Side-chain choices for a minibinder against an actinomycete oxidoreductase

A histidine on one of the target's helices is the landmark of this site, which also offers a methionine and a scattering of acidic and basic side chains. The target is an NADP-dependent oxidoreductase from Actinomycetes, possibly a single domain of it, and the binder has 66 residues forming two helices and a C-terminal tail. Every structure and outcome here is a computed view of the interface, not a laboratory measurement.

Target sequence: MPRAVQFNRFGPTDELEVVSVDAPRPGDGEVRVRVLAAGLNPVDWKIVADQAVARHYGFTGFPSGNGNDLAGVVDEIGPGVAGFRTGDRVFGGGRFLAQADFTVARADTLHSTPDGLTDEQAGTLDIAGRTAMAEVRHLAPSADDTILVSAAAGGVGVLAAQLARRAGARVIGTASVANHDYLRRRGIEPVGYGEGMPDRIRELAPEGVTAVLDHHGRETIDLGLALGVPPERINSIADKRYADEVGVMSVGGAEAEAGDLDELAALIAAGDIDLPIDAIYPVERVREAYAHLTAGHLRGKVVLTFE

Starting binder, the first working design: DEEIFALLRAANKAVIKEQAETRARRKATGSGEEAEALRALELRLFALYRLVKALQHEYGVDYDYF

Predicted structure:
């Protein structure tokens, strides 16, 4: 009776189905995880929609599993695994493998879930956490910085904004008005999108903006350049092709370091960084969960839960 | 061509890492001759980053999707 989310052709997220599958068995260097939560990312539906994107991430054929981010408990230990025991709470990533009741992961890709971190939170960290840690480290924010963070209440942006503030920088964050009070509570100065946004930012920061972390796209990149931010201090994870075209940075999760997720998980568990969960869906409602993700204006992450 | 793609990917990662380390050192140093030298190095590393990206585009490099 184990479930998995699968798709059997490329298309919209309506192609995702919940099917019955046998529980997999771990091989050498692997563990089986009983999944409790699986976070959603925009790349998930981009993969379902586009064979070229899917092949970039290692697509091998149909039926295909779905998702990357997961958290759960170790259910079975394969040969040669050290450092984990059955019952241990873990989180990590497994492209195509995450959205199932049971999945197999290489032990060296898993992280121990700290006590103060929920499984829902842990299950949303692999992509967003690696991305935020890498881009903020590359920027090296300090107290001399005023940093414009776009989509500052979103899944990556909320982590990046707080990490930058924690490093001592002043942070101005763009977000929907509904998220402005939340951002203020986290020490982030909010600005709404739309007409007049550049002038509102200039008014907030008459001394200037020193760097940009873009999670929104072309509009934010263009704004950073128009504000006179040096191109080497503008980073975009939302429109990497455009970033390359105009000559700014596009550092993302590929530049994460081995300890980054453990460090970030500890910060969230301690309450030093907040990771909001915007919505929780049972895995049977995976199509609705992706519709919610794509509708936008989120505060944090969307997550699937398993029994 | 796999070798060239792998070399360019490794070069990109190395330049990004060196930029981050140089920037952190400059900000820790504050001001003076060392800080100025580190800033000059940052800018040369940024120029190298852009060159590596241009070469990666020539070989059809894939971007990480978010």

1. The Y65E variant is predicted to bind the target better than the start. In the binder's tail, Tyr65 lies against target Val53, His56 and Tyr57. Glu65 instead forms a salt bridge with target Lys240 and hydrogen bonds to the target backbone at Gly253 and Ala254. These polar partners may outweigh the lost aromatic packing and the hydrogen bonds given up elsewhere in the tail. Y65E is carried forward.

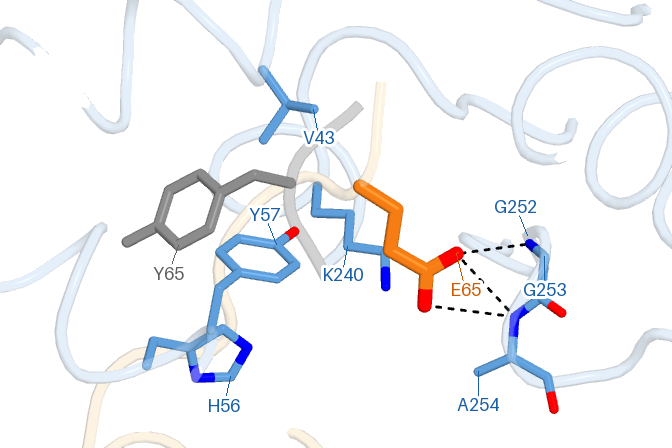
Y65E, with the old side chain in gray, the new one in orange, and target residues including His56, Tyr57, Lys240 and Ala254 in blue. Only one of the repeated predictions is pictured each time, with dashes for its possible hydrogen bonds; the description keeps to bonds found in a majority of the models.

2. Against the target, the A20G form is predicted to perform better than the working design. Position 20, in the binder's first helix, only grazes target His138 as either alanine or glycine, so its own contacts don't explain the gain. The helix may settle differently, since binder Lys17 gains a salt bridge to target Glu257, while binder Gln19 and Arg23 gain hydrogen bonds to target His138 and the Glu232 backbone, respectively. A20G is kept.

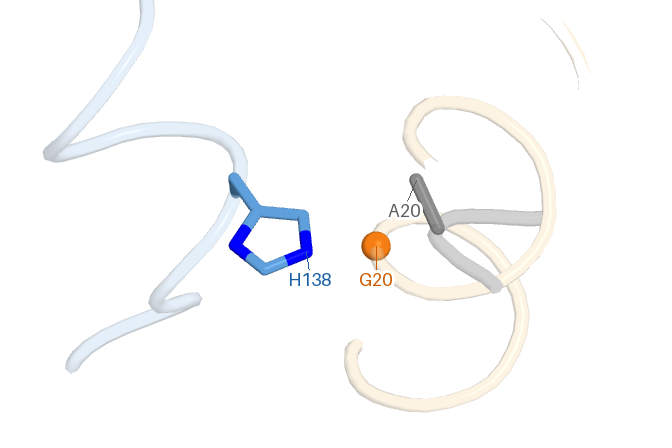
A20G beside target His138.

3. Together, D62P and F66T strengthen predicted binding. In the tail, Asp62 barely reaches target Lys240, whereas Pro62 rests against target His56 and may stiffen the loop. Thr66 gives up the phenylalanine's contacts with target Pro42, Lys46 and Val156, stays against Ile237, and makes a backbone hydrogen bond with target Val43. Neither substitution is tested alone, so the credit can't be divided. Both join the working design.

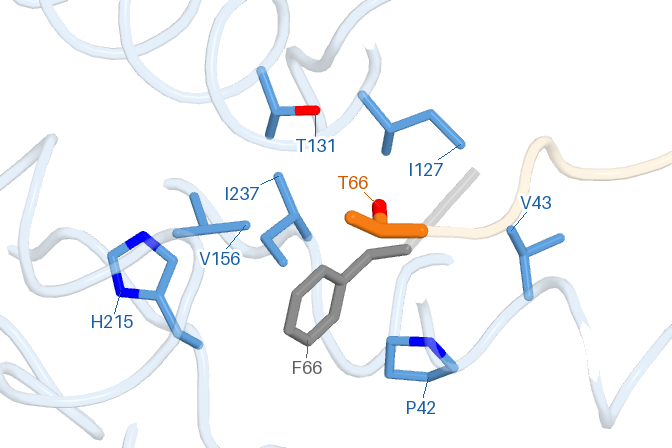
F66T among target residues including Pro42, Val43, Val156 and Ile237.

4. The binder is altered by I16V, and its modelled grip stays about as it was. Both side chains reach from the first helix to target His138, Val251 and Glu255, so this patch seems content with a branched hydrophobic residue one carbon smaller. The working design retains Ile16.

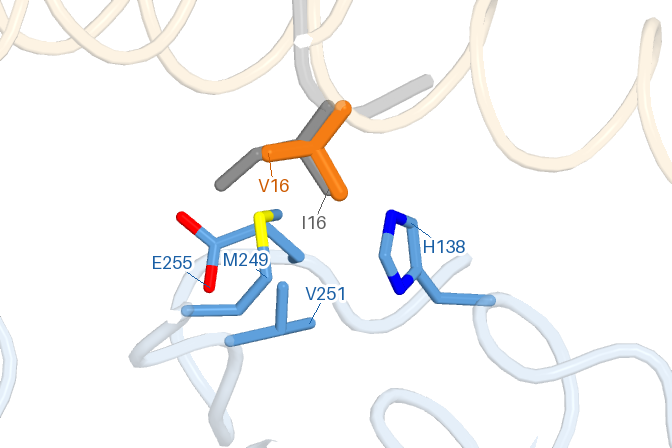
I16V with target His138, Met249, Val251 and Glu255.

5. Flagging K13I with E65Q: predicted binding is probably indistinguishable from the working design's. Lys13 in the first helix only skims the target loop around Ala254, and Ile13 settles against that alanine. Binder Glu65 has by now shifted to target Val43, Lys46 and Tyr57, forming a salt bridge with the lysine. Gln65 keeps those neighbours and offers a hydrogen bond instead, suggesting that the charge is dispensable. Neither substitution is kept.

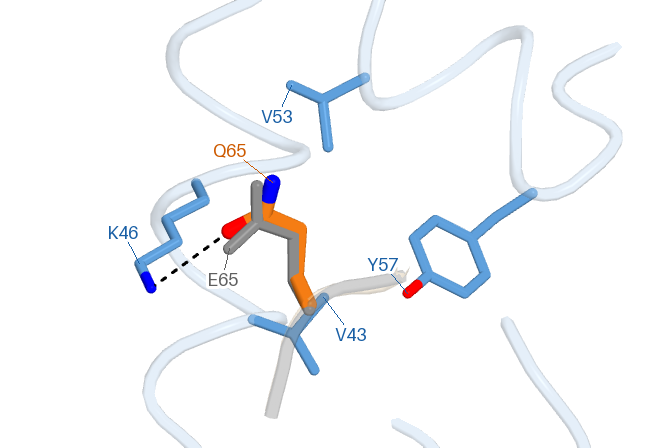
E65Q with target Val43, Lys46, Val53 and Tyr57.

6. The Q19M plus P62Y variant is predicted to bind far worse. In the first helix, Met19 trades the glutamine's hydrogen bond to target His138 for nonpolar contact with His138 and Met249. In the tail, Tyr62 leaves target His56 and hardly reaches Arg241, while binder Tyr63 comes away from target Lys240 and Arg241. Either the missing hydrogen bond or the rearranged tail could be responsible, and the pair is dropped.

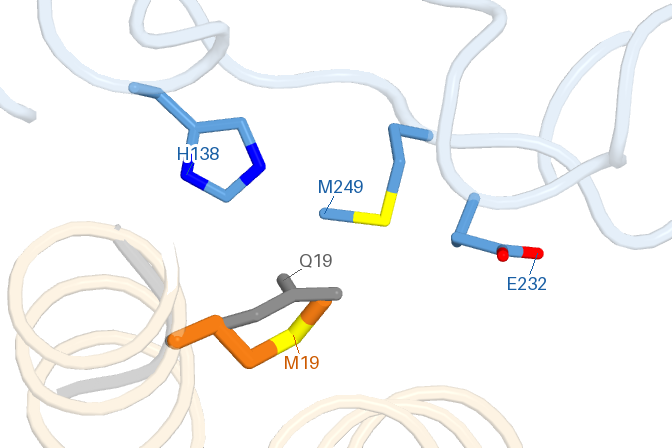
Q19M with target His138, Glu232 and Met249.

7. The R23D form performs far worse than the working design in the prediction. Arg23 extends from the first helix to hydrogen bond with the target backbone at His138 and Glu232, lying along target Ala140 and Arg233. Asp23 merely brushes target Leu139 and Ala140. Aspartate is short and cannot donate hydrogen bonds to backbone carbonyls, which probably costs more than is gained by removing a positive charge near target Arg233. Arg23 stays.

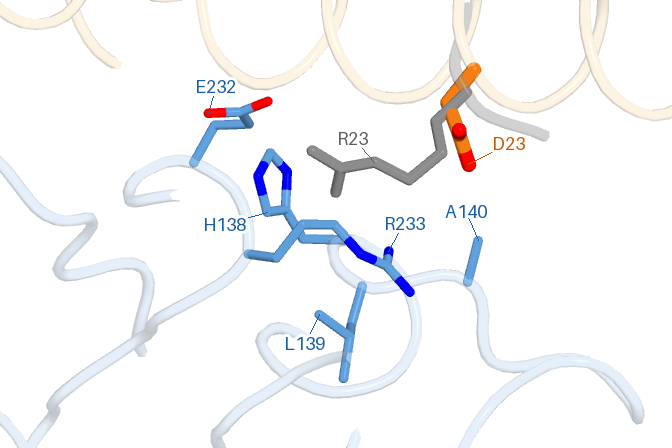
R23D with target His138, Leu139, Ala140, Glu232 and Arg233.

8. Y63N leaves computed binding essentially unchanged. The tail's Tyr63 lies across target Lys240, Arg241 and Asp244 and hydrogen bonds to the aspartate. Asn63 preserves that bond and the Lys240 contact, so the full ring appears unnecessary. The working design keeps the tyrosine.

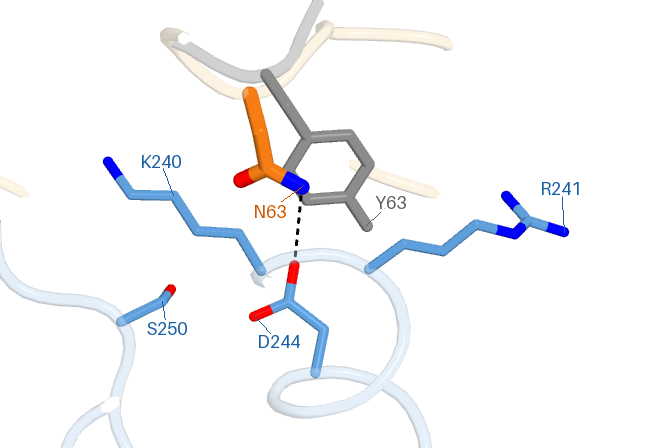
Y63N with target Lys240, Arg241, Asp244 and Ser250.

9. The binder's second helix is altered by L41K and L43E, and the expected grip is much the same. Position 41 has no lasting contact with the target in either form. Leu43 leans on target Glu232 but Glu43 does not, and binder Arg23 and Arg39 also lose their bonds to that residue. A new hydrogen bond from binder Arg50 to the backbone of target Gly247 may compensate. Both leucines stay.

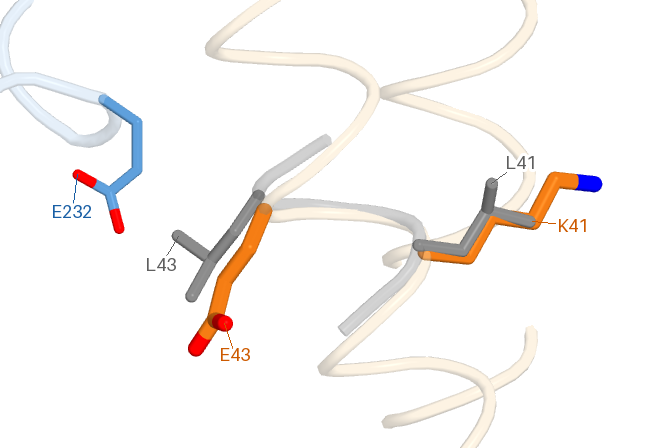
L43E and L41K, shown with target Glu232.

10. Flagging T66E: it is probably level with the working design in predicted affinity. The binder's last residue loses its backbone hydrogen bond with target Val43 but remains against target Ile237. As glutamate, it forms a salt bridge with target Lys240 and hydrogen bonds to target Thr131 and the Gly253 backbone. The cost of stripping water from a carboxylate may cancel these gains. Thr66 is retained.

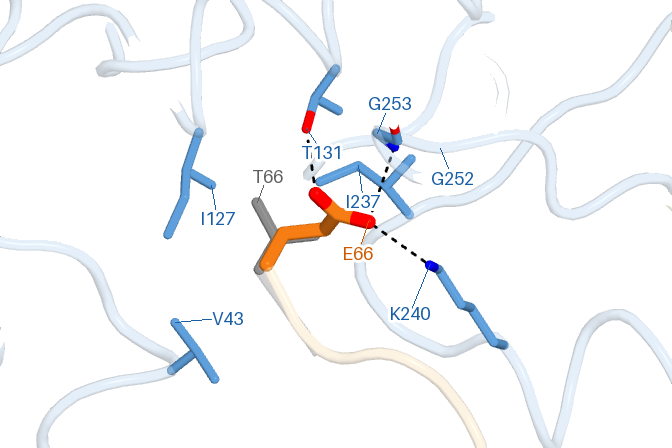
T66E with target residues including Val43, Thr131, Ile237 and Lys240.

11. The I16V plus Q19M variant is predicted to bind about as well as the working design. Val16 covers the same patch as isoleucine. Met19 exchanges the hydrogen bond to target His138 for contact with target Met249, while binder Arg23 gains a hydrogen bond to the histidine. Methionine's acceptability here points toward P62Y as the trouble in variant 6, although P62Y is never tested alone. Nothing is carried forward.

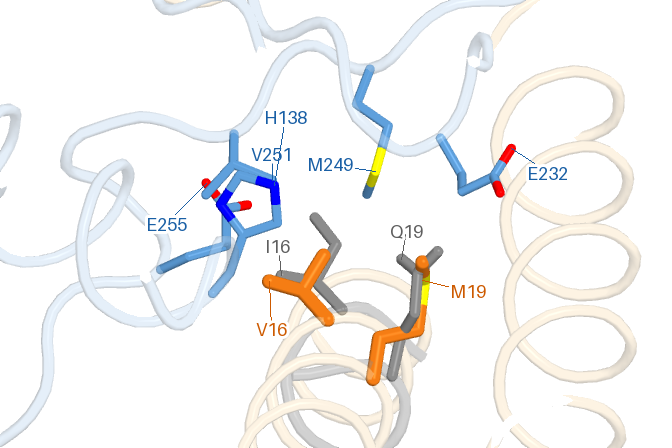
I16V and Q19M with target residues including His138, Met249, Val251 and Glu255.

12. Against the target, the form carrying K27W and D64V is computed to perform far worse than the working design. Lys27, in the first helix, makes a salt bridge with target Asp145 and hydrogen bonds to target Ser142 and the Ala140 backbone, whereas Trp27 simply rests against the serine. In the tail, Val64 replaces the aspartate's hydrogen bond to target His56 with nonpolar contact to His56 and Tyr57. Both positions lose polar interactions, so either could contribute. Neither substitution is kept.

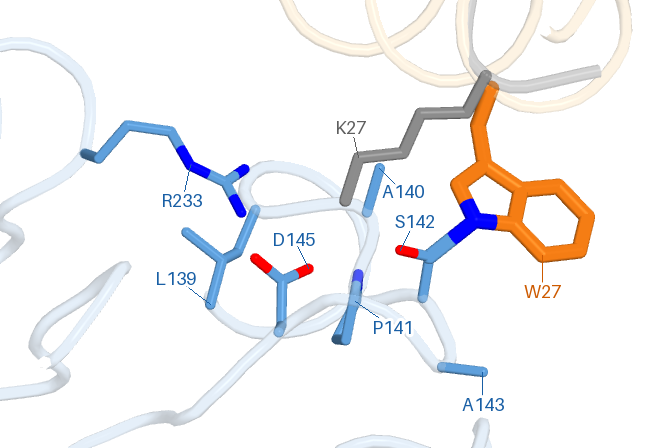
K27W with target residues including Ala140, Ser142, Asp145 and Arg233.

13. K27D weakens predicted binding. Asp27 loses the lysine's salt bridge and hydrogen bonds and makes only glancing contact with target Ala140 and Ser142. This single substitution supports the idea that target Asp145 and the adjoining loop prefer a long, positive hydrogen bond donor, which tryptophan also fails to supply. Lys27 stays.

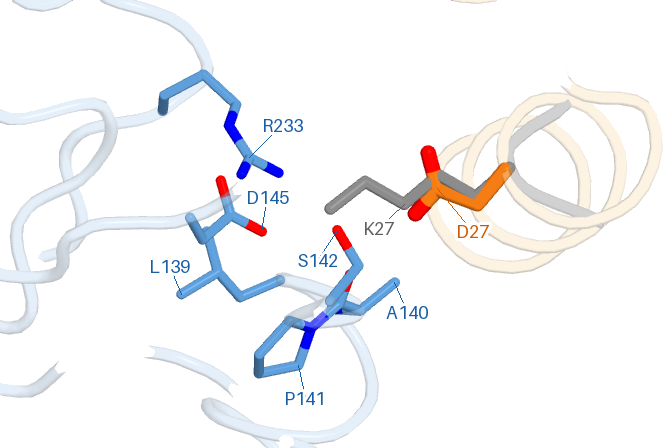
K27D with target residues including Ala140, Ser142 and Asp145.

14. The binder is altered by A24Y and R39H, leaving its predicted grip about where it was. Position 24 in the first helix scarcely meets target Ala140, whether small or large. In the second helix, His39 loses the arginine's salt bridge to target Glu232 and finds no stable replacement, so that bridge may contribute little. The working design is unchanged.

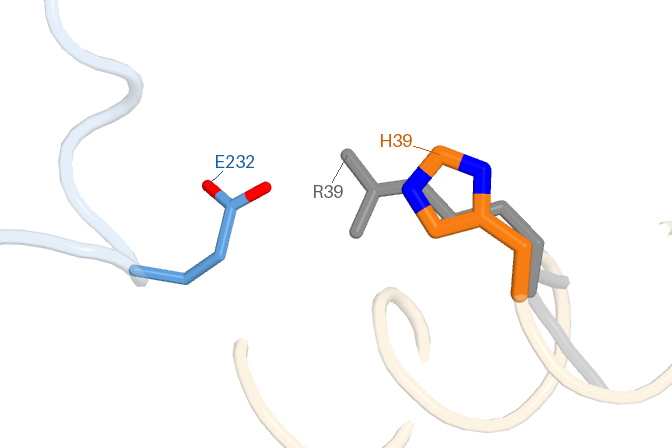
R39H with target Glu232.

The best design overall is variant 3, which carries A20G, D62P, Y65E and F66T. Its interface is modelled with confidence, and it is predicted to bind far better than the start.

Final binder: DEEIFALLRAANKAVIKEQGETRARRKATGSGEEAEALRALELRLFALYRLVKALQHEYGVPYDET

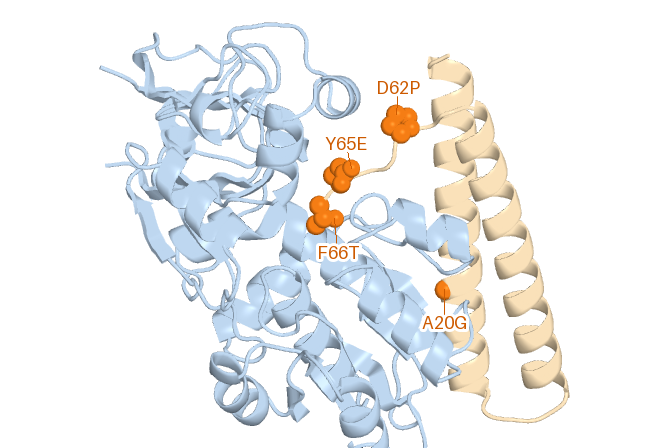
The final complex, with the target in pale blue, the binder in pale orange and the side chains that differ from the start as orange spheres.

For this target, the predictions most clearly favor long, positive side chains at binder positions 23 and 27. Arg23 reaches the target backbone at His138 and Glu232, and Lys27 engages target Ser142 and Asp145. On the same helix, they favor glycine over alanine at 20 and accept isoleucine or valine at 16. Glutamine suits 19, as does methionine, at least alongside Val16. In the second helix, binder Phe46 and Tyr49 lie against target Met249, and binder Lys53 pairs with target Asp244, though no variant tests these positions.

In the tail, the predictions favor Pro62 together with Thr66, and a polar residue such as glutamate or glutamine over tyrosine at 65. They tolerate asparagine at 63, which still bonds to target Asp244, and glutamate at 66. They argue against aspartate at 23 or 27, and against the pairs Q19M with P62Y and K27W with D64V, both of which trade specific polar bonds for hydrophobic bulk.